Scientist: Let's begin with the starting design, a nanobody against the Retrotransposon Copia-like N-terminal domain-containing protein of Marchantia polymorpha. Residues are numbered sequentially along each chain.
Target sequence: MGLAKMEIERFNGKGDFALWRQRMKAILVQMKISKTIDPEAKHAESITAEDKAEMNELAYSTIGLYLGDKVLREVANEKTAIGVWAKL
Starting nanobody: QVQLVESGGGLVQAGGSLRLSCAASGIISSLNTMAWYRQDPGKQRALVARIFRRGRTLYDDSVKGRFTISRDNAKNTVHLQMNSLKPEDTAVYYCNALNVERFVFYWGQGTQVTVSS

Folding the sequences together gives this model.
Amino acid sequence: MGLAKMEIERFNGKGDFALWRQRMKAILVQMKISKTIDPEAKHAESITAEDKAEMNELAYSTIGLYLGDKVLREVANEKTAIGVWAKL
Amino acid sequence: QVQLVESGGGLVQAGGSLRLSCAASGIISSLNTMAWYRQDPGKQRALVARIFRRGRTLYDDSVKGRFTISRDNAKNTVHLQMNSLKPEDTAVYYCNALNVERFVFYWGQGTQVTVSS
Repeated sequence: MGLAKMEIERFNGKGDFALWRQRMKAILVQMKISKTIDPEAKHAESITAEDKAEMNELAYSTIGLYLGDKVLREVANEKTAIGVWAKL
Repeated sequence: QVQLVESGGGLVQAGGSLRLSCAASGIISSLNTMAWYRQDPGKQRALVARIFRRGRTLYDDSVKGRFTISRDNAKNTVHLQMNSLKPEDTAVYYCNALNVERFVFYWGQGTQVTVSS
């Protein structure tokens, strides 16, 4: 069975948000896309706007993977990884 | 549902090469990135290489210049060309894909790579 998952619990609005946030950031660092949630990040000159959009899409979707449905609804109007990250 | 099937692992001497392949099947229309991860005993899986739909690649620093990820979008297959292999590259390698519309990671069952000194 090829269904193994990375193990952090979804954030449902209860529990230790600070720990969840640290674990979520560690995942994004491991995926090499943590710049998507850093408003002061500098990207290499070779990184195009389209590359950034794809990286943002990955980060946005990954964060959503680890949010419970109630929290997802509360951030539903945010369109970027950095927007969701800031609103949390 | 997506199934990922890895192949190409095995035993090789240091300095040698292997080519890993991962074929995706099932409902694949929304797969945005594909990647290879590795897992050492007792550790979490770590990214080795990722390729985006448009072809941008990301590599762990330890493999830059030695490994090359590539993607055949027509066949929904991703490859990892592993050159100049070192004993430190010994691990189980997993194929990974993300469906951004469904918030689902898919994983293969893994393929063992063993590099002997």
How does it sit?

Colleague: Mostly on target helices, around a stretch from Glu50 to Tyr66 that mixes acidic and greasy residues. In CDR2, the binder's Arg54 and Arg56 form salt bridges with the target's acids, while Phe52 packs on Glu54, Met55 and Leu58. In CDR3, Leu98, Val100, Phe103 and Phe105 lie along the same face. CDR1 adds a hydrogen bond from Asn32 to Glu57.

Scientist: How solid is that picture?

Colleague: It is all modelled. The structures are computed, and every effect on binding I give comes from a calculation on the interface, not from a laboratory measurement. Whether any of these designs really binds is unknown.

Scientist: Take the starting design as the current lead. What's the effect of Leu58→Pro on binding to the target?

Colleague: Negative, by prediction. Leu58, at the end of CDR2, packs on the target's Lys32, and the model can't place the proline with confidence. Proline's rigid ring may disturb the loop here. The starting design stays the current lead.

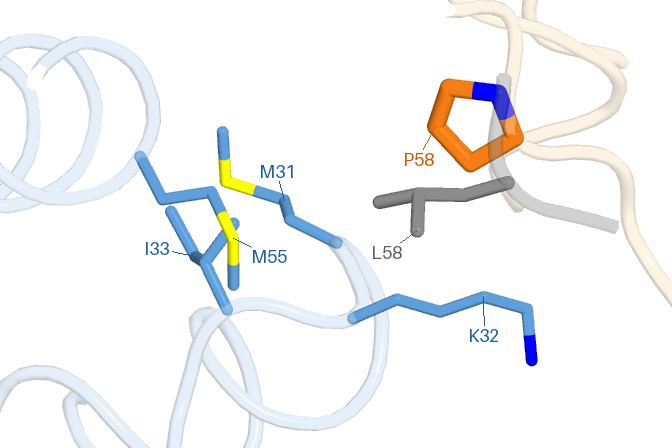
Leu58→Pro in the binder, old side chain gray and new one orange, with target residues Met31, Lys32, Ile33 and Met55 in blue. The close-ups each come from a single predicted structure, whose polar contacts are dashed; the text follows the consensus of the predictions, so the two can differ.

Scientist: In what direction, if any, would Arg54→Ser move binding to the target?

Colleague: Downward, the model predicts. Arg54 in CDR2 packs on Glu50 and Glu54, forms salt bridges with Asp51 and Glu54, and adds a backbone hydrogen bond to Glu54. The serine has no reliable placement. Short and uncharged, it probably can't replace those salt bridges. The lead is unchanged.

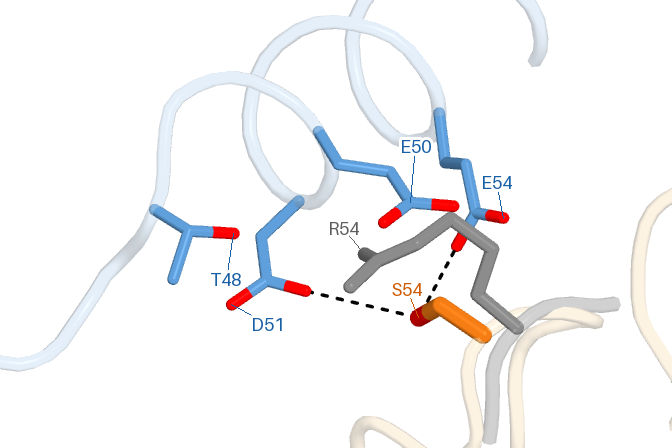
Arg54→Ser in the binder, with target residues Thr48, Glu50, Asp51 and Glu54.

Scientist: In which direction does the pair Arg56→Lys/Phe105→Tyr push binding?

Colleague: Downward, again as a prediction. Arg56 forms a salt bridge with Asp51, hydrogen-bonds to the backbone of Ser46, and packs on Ile47, Asp51 and Met55. Phe105, in CDR3, packs on Met31, Thr62 and Leu65. Neither replacement is placed confidently. Tyrosine's hydroxyl may suit that largely greasy patch poorly, but the pair can't tell us which substitution does the harm. The starting design remains the lead.

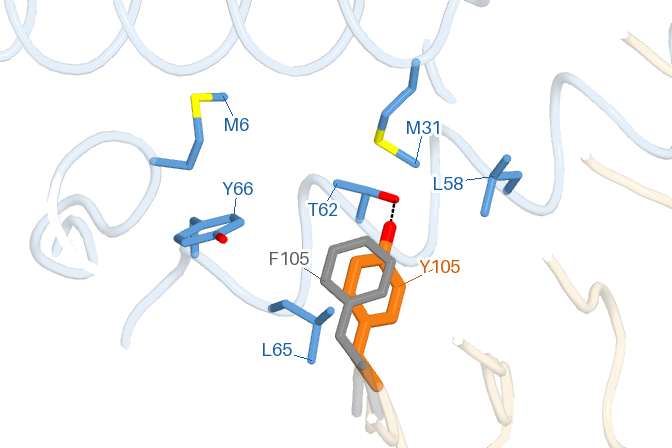
Phe105→Tyr in the binder, with target residues Met6, Met31, Leu58, Thr62, Leu65 and Tyr66.

Scientist: What does Asn32→Asp do to binding?

Colleague: Negative, in the predictions. Asn32 is the CDR1 residue hydrogen-bonded to Glu57, and the model gives no dependable position for the aspartate. The likely reason is charge: aspartate brings a negative group towards a negative glutamate. The lead stays as it was.

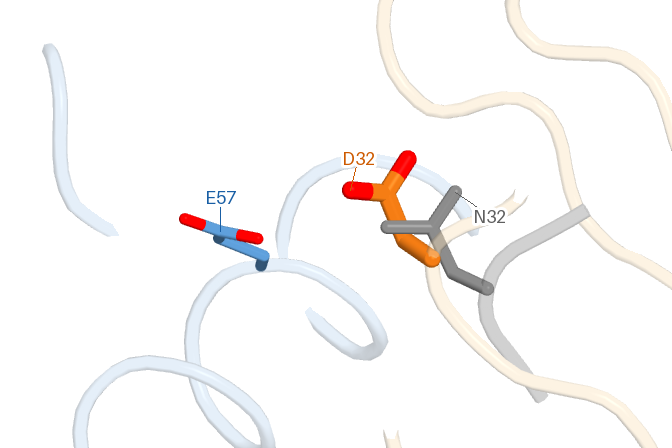
Asn32→Asp in the binder, with target residue Glu57.

Scientist: And Phe52→Glu: which way, if any, would it move binding?

Colleague: Downward, by prediction. Phe52 sits in CDR2 against Glu54, Met55 and Leu58. The glutamate's position is uncertain, and the contacts seen for phenylalanine are not recovered. A negative side chain probably fits badly beside Glu54 and two greasy neighbours. The candidate is not carried forward.

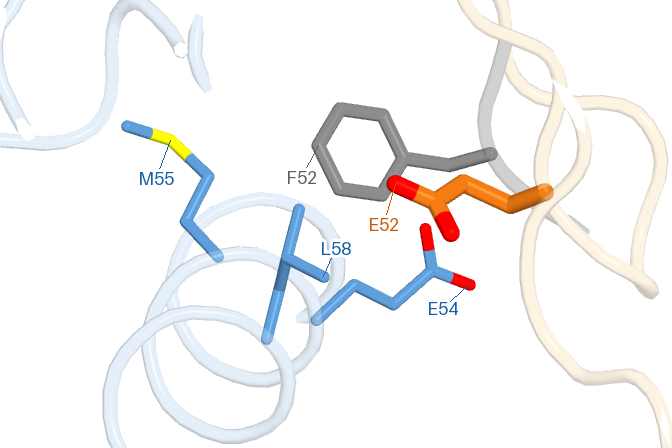
Phe52→Glu in the binder, with target residues Glu54, Met55 and Leu58.

Scientist: In which direction does Phe105→Val, on its own, push binding?

Colleague: Downward, according to the model. Valine is greasy too, but the model is unsure where it goes, and the packing on Met31, Thr62 and Leu65 is no longer seen. It is smaller and not aromatic, so it probably covers less of the patch. The starting design is still the current lead.

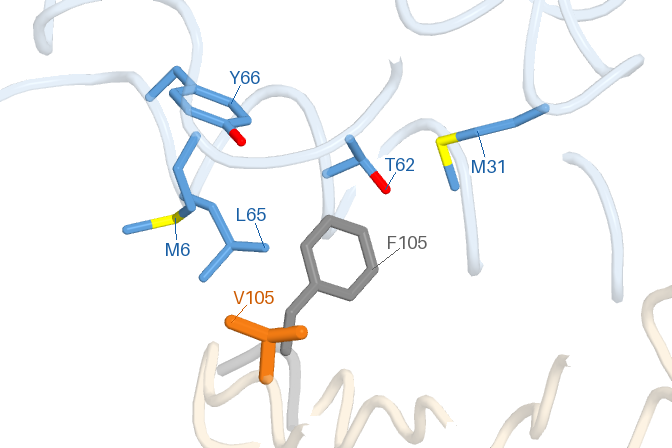
Phe105→Val in the binder, with target residues Met6, Met31, Thr62, Leu65 and Tyr66.

Scientist: Back to the CDR2 arginine. What's the effect of Arg54→Lys?

Colleague: Negative, as predicted. Lysine keeps the positive charge beside Glu50, Asp51 and Glu54, yet it has no trustworthy placement. With serine also predicted worse here, charge alone doesn't seem to be enough; arginine's larger, flatter head group may matter too. The lead holds.

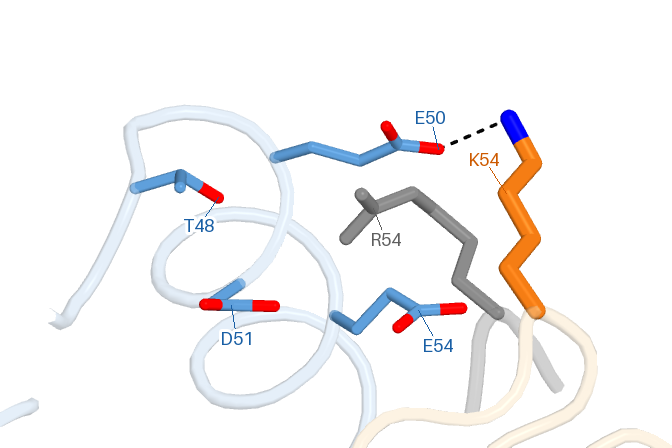
Arg54→Lys in the binder, with target residues Thr48, Glu50, Asp51 and Glu54.

Scientist: In what direction, if any, would Leu98→Phe move binding?

Colleague: Upward, the model predicts, and by a clear step. Leu98 is in CDR3, packed on Leu58 of the target. Phenylalanine keeps that contact and adds one to Ser61, probably because its bigger ring covers more of the helix. This candidate becomes the current lead.

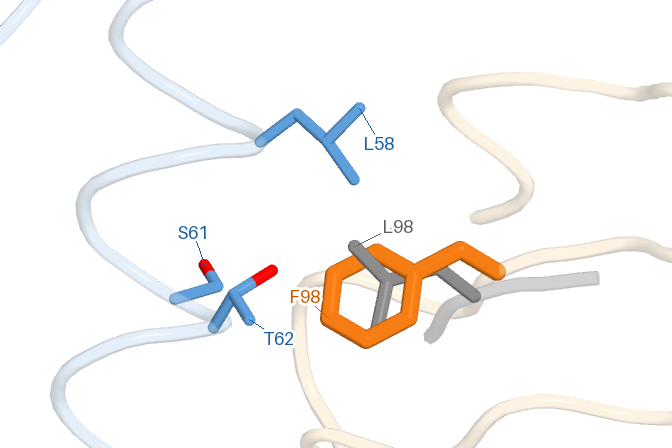
Leu98→Phe in the binder, with target residues Leu58, Ser61 and Thr62.

Scientist: With Phe98 in place, which direction does Phe52→Tyr/Phe103→Arg push binding?

Colleague: Upward, plainly, in the predictions. Tyr52 keeps Glu54 and Met55 but lets go of Leu58. At position 103 in CDR3, phenylalanine packs on Ser61, whereas arginine packs on Tyr60 and forms a salt bridge with Glu57. Around them, Thr33 gains a hydrogen bond to Glu54 and Arg53 a backbone one, while Asn32 loses its bond to Glu57. The new salt bridge is a plausible source of the gain, but the two changes aren't separated. Both are kept in the new lead.

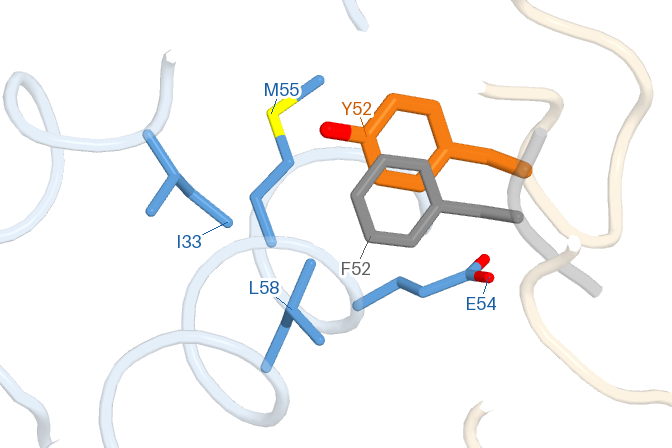
Phe52→Tyr in the binder, with target residues Ile33, Glu54, Met55 and Leu58.

Scientist: Val100 now touches two glutamates, Glu54 and Glu57. What does Val100→Lys do to binding?

Colleague: Negative, by prediction, even though a positive charge looks tempting there. Lys100, in CDR3, still packs on Glu57 but loses Glu54, and nearby Arg53 loses its packing and salt bridge with Glu54. The disturbance to Arg53 may outweigh whatever the added charge offers. Val100 stays in the lead.

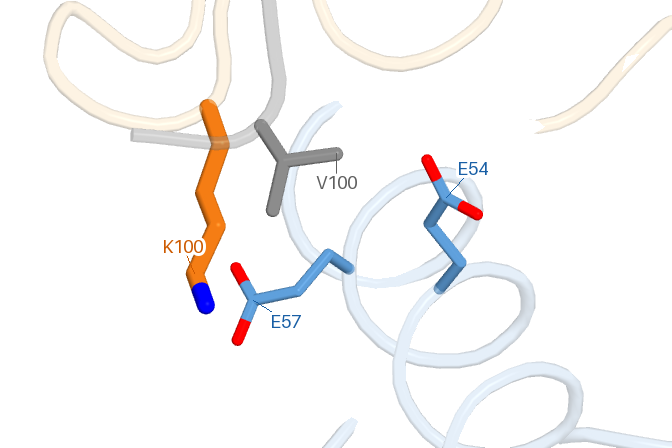
Val100→Lys in the binder, with target residues Glu54 and Glu57.

Scientist: Position 58 again, still leucine in the lead. In what direction, if any, would Leu58→Asn move binding?

Colleague: Upward, the model expects, and clearly. Asn58 still packs on Lys32, and a polar side chain probably suits that charged neighbour better than leucine does. Nearby, Leu47 gains a backbone hydrogen bond to Gln30, and Asp61 takes over from Asp60 the salt bridge to Lys32. Trp107 gives up a contact with Gly2. This candidate is the new current lead.

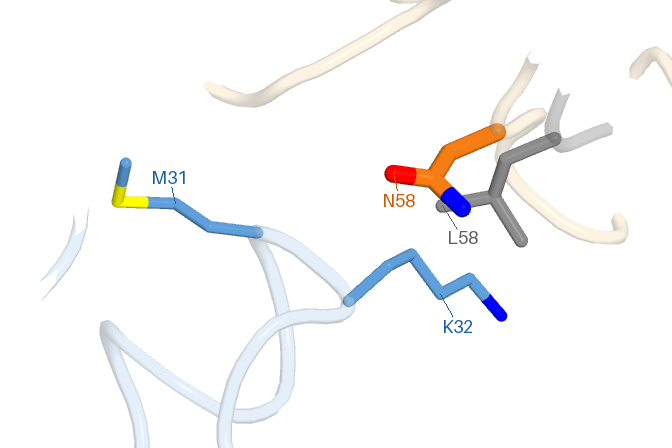
Leu58→Asn in the binder, with target residues Met31 and Lys32.

Scientist: In which direction does Arg56→Gly/Arg103→Ile push binding?

Colleague: Downward, and by a large margin, in the predictions. In the lead, Arg56 forms a salt bridge with Asp51, hydrogen-bonds to Ser46 and packs on Ile47, while Arg103 pairs with Glu57 and packs on Tyr60. Neither new residue is placed with confidence. Neither carries a charge, so both salt bridges are probably forfeited, though the share owed to each is unknown. The lead is unchanged.

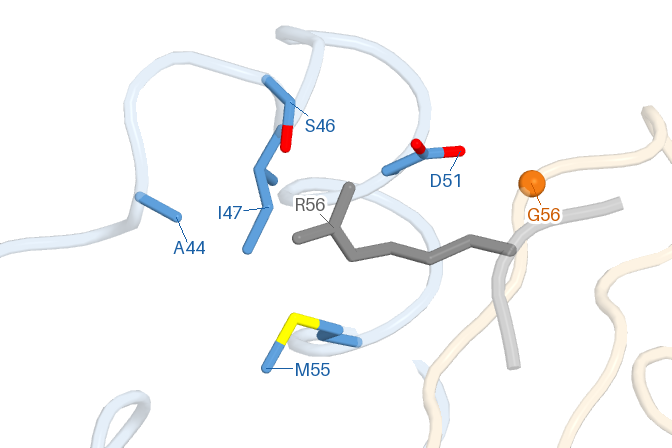
Arg56→Gly in the binder, with target residues Ala44, Ser46, Ile47, Asp51 and Met55.

Scientist: What's the effect of Thr33→Asn?

Colleague: Negative, and strongly so, by prediction. Thr33, in CDR1, hydrogen-bonds to Glu54; Asn33 packs on Leu58 instead. Asn32 picks up hydrogen bonds to Glu57 and the backbone of Glu54, but Arg53 stops packing on Glu54, Asn58 leaves Lys32, and Leu47 loses its bond to Gln30. The larger asparagine may shift the loops, though the contacts don't fully explain so big a drop. The lead stands.

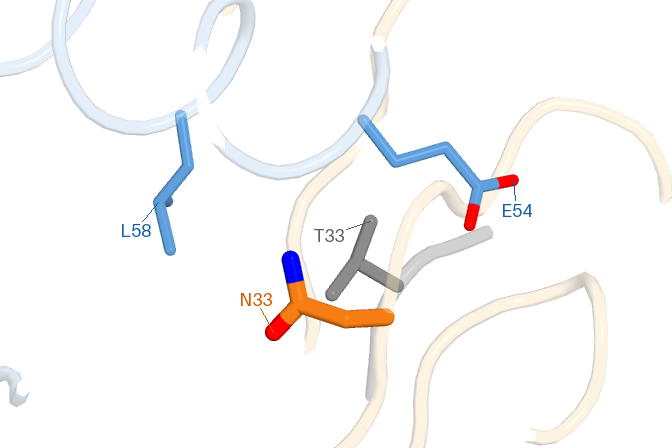
Thr33→Asn in the binder, with target residues Glu54 and Leu58.

Scientist: In what direction, if any, would Val100→Arg/Phe105→Ser move binding?

Colleague: Downward, by a wide margin, the model predicts. Val100 packs on Glu54 and Glu57, and Phe105 on Leu58, Ser61 and Leu65; neither replacement has a settled position. Serine is small and polar, so it probably can't fill in for the aromatic ring. This pair can't say how much arginine contributes. The lead stays put.

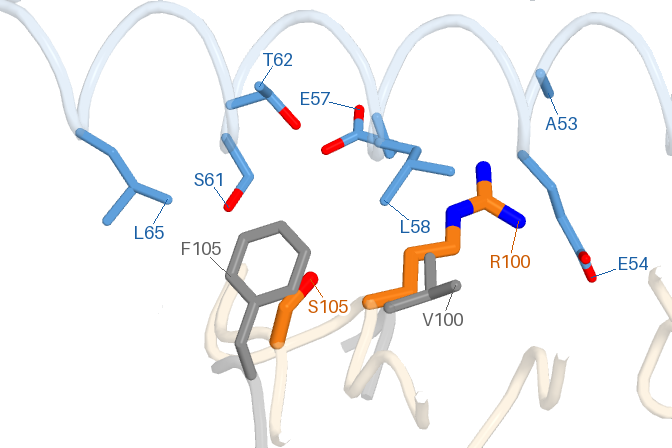
Val100→Arg/Phe105→Ser in the binder, with target residues Ala53, Glu54, Glu57, Leu58, Ser61, Thr62 and Leu65.

Scientist: In which direction does Arg53→Lys push binding? The charge is the same.

Colleague: Downward, sharply, in the predictions. Arg53, in CDR2, packs on Glu54, forms a salt bridge with it and adds a backbone hydrogen bond. Lys53 has only a marginal contact with that glutamate. Thr33 also loses its bond to Glu54, and Val100 its contact there. Lysine's slimmer end group may simply hold the glutamate less well. The lead is kept.

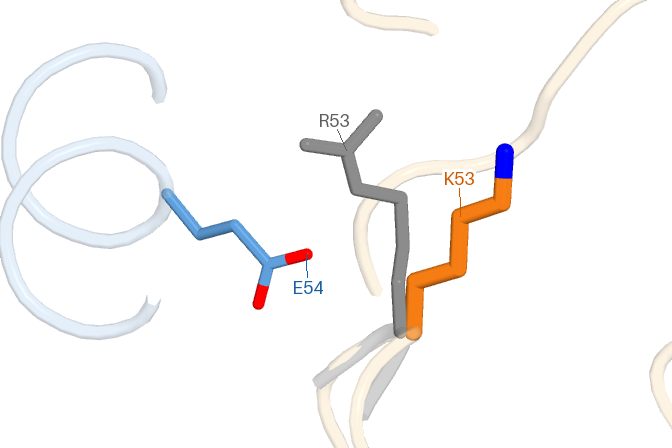
Arg53→Lys in the binder, with target residue Glu54.

Scientist: What does Tyr52→Phe/Arg54→Ser do to binding?

Colleague: Negative, by a large predicted margin. Phe52 keeps Tyr52's contacts with Glu54 and Met55. Ser54 trades Arg54's packing on Glu50 for a hydrogen bond to Asp51, while Arg53 loses its packing and salt bridge with Glu54. Removing a positive charge from an acidic patch probably hurts, and Arg54→Ser alone is also predicted worse in the starting design. The part played by Tyr52→Phe remains open. The lead doesn't change.

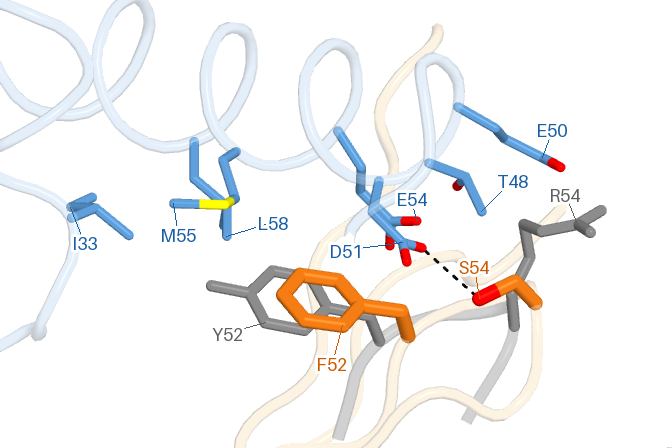
Tyr52→Phe/Arg54→Ser in the binder, with target residues Ile33, Thr48, Glu50, Asp51, Glu54, Met55 and Leu58.

Scientist: And Phe105→Ser by itself: in what direction, if any, would it move binding?

Colleague: Downward, again by a large margin, as modelled. The serine isn't confidently placed, and the packing on Leu58, Ser61 and Leu65 is not recovered, probably because the side chain is too small and polar. So this substitution alone is predicted to be very costly, whatever Val100→Arg adds in the earlier pair. The lead stays.

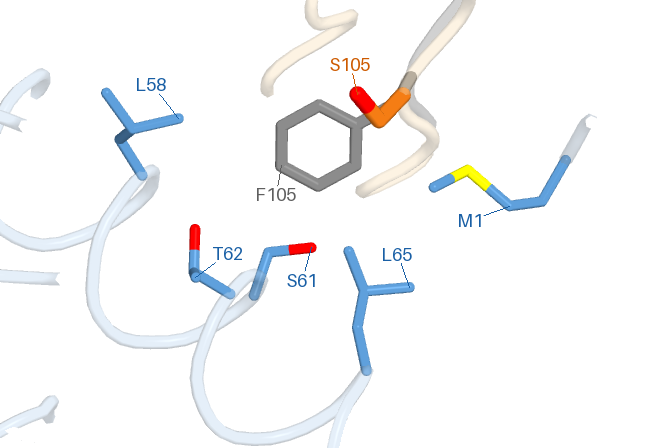
Phe105→Ser in the binder, with target residues Met1, Leu58, Ser61, Thr62 and Leu65.

Scientist: Which design finishes as the overall best?

Colleague: The one reached with Leu58→Asn, which also carries Leu98→Phe and Phe52→Tyr/Phe103→Arg. It is predicted to bind far better than the starting design.
Final nanobody: QVQLVESGGGLVQAGGSLRLSCAASGIISSLNTMAWYRQDPGKQRALVARIYRRGRTNYDDSVKGRFTISRDNAKNTVHLQMNSLKPEDTAVYYCNAFNVERRVFYWGQGTQVTVSS

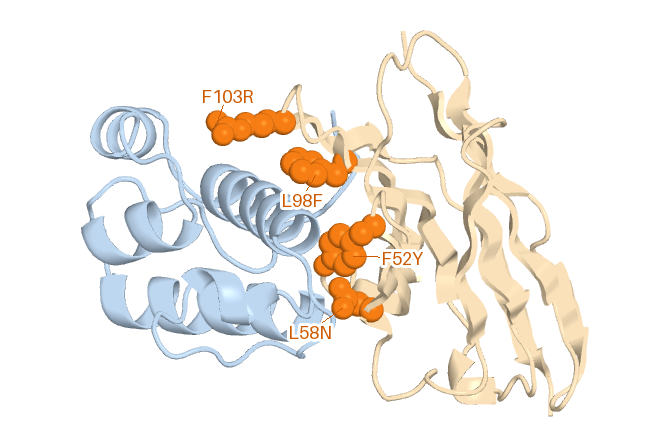
The whole final complex, target pale blue and binder pale orange, with the side chains that differ from the start as orange spheres.

Scientist: So what does this target want from a binder?

Colleague: The predictions favor arginines facing its acids. Arg53 and Arg54 each do worse as lysine, so a positive charge alone is not enough. Arg56 and Arg103 pair with Asp51 and Glu57, but their losses are tested only alongside other changes, so their individual worth is less certain.

Scientist: And the greasy part?

Colleague: An aromatic residue at 98 and phenylalanine at 105, against Leu58 and its neighbours. Valine and serine at 105 are each predicted worse; tyrosine is tried only within a pair. Position 52 seems to want an aromatic rather than an acid, with tyrosine against phenylalanine unresolved. Val100 is best left alone: lysine is predicted worse, and arginine is untested by itself.

Scientist: What about the edges?

Colleague: Asparagine at 58 suits Lys32, while proline there is unfavorable. In CDR1, the predictions favor keeping Thr33 by Glu54 and avoiding an acid at 32, near Glu57. In short, they favor arginines for the acids, aromatics for the greasy stretch, and no added negative charge facing the glutamates.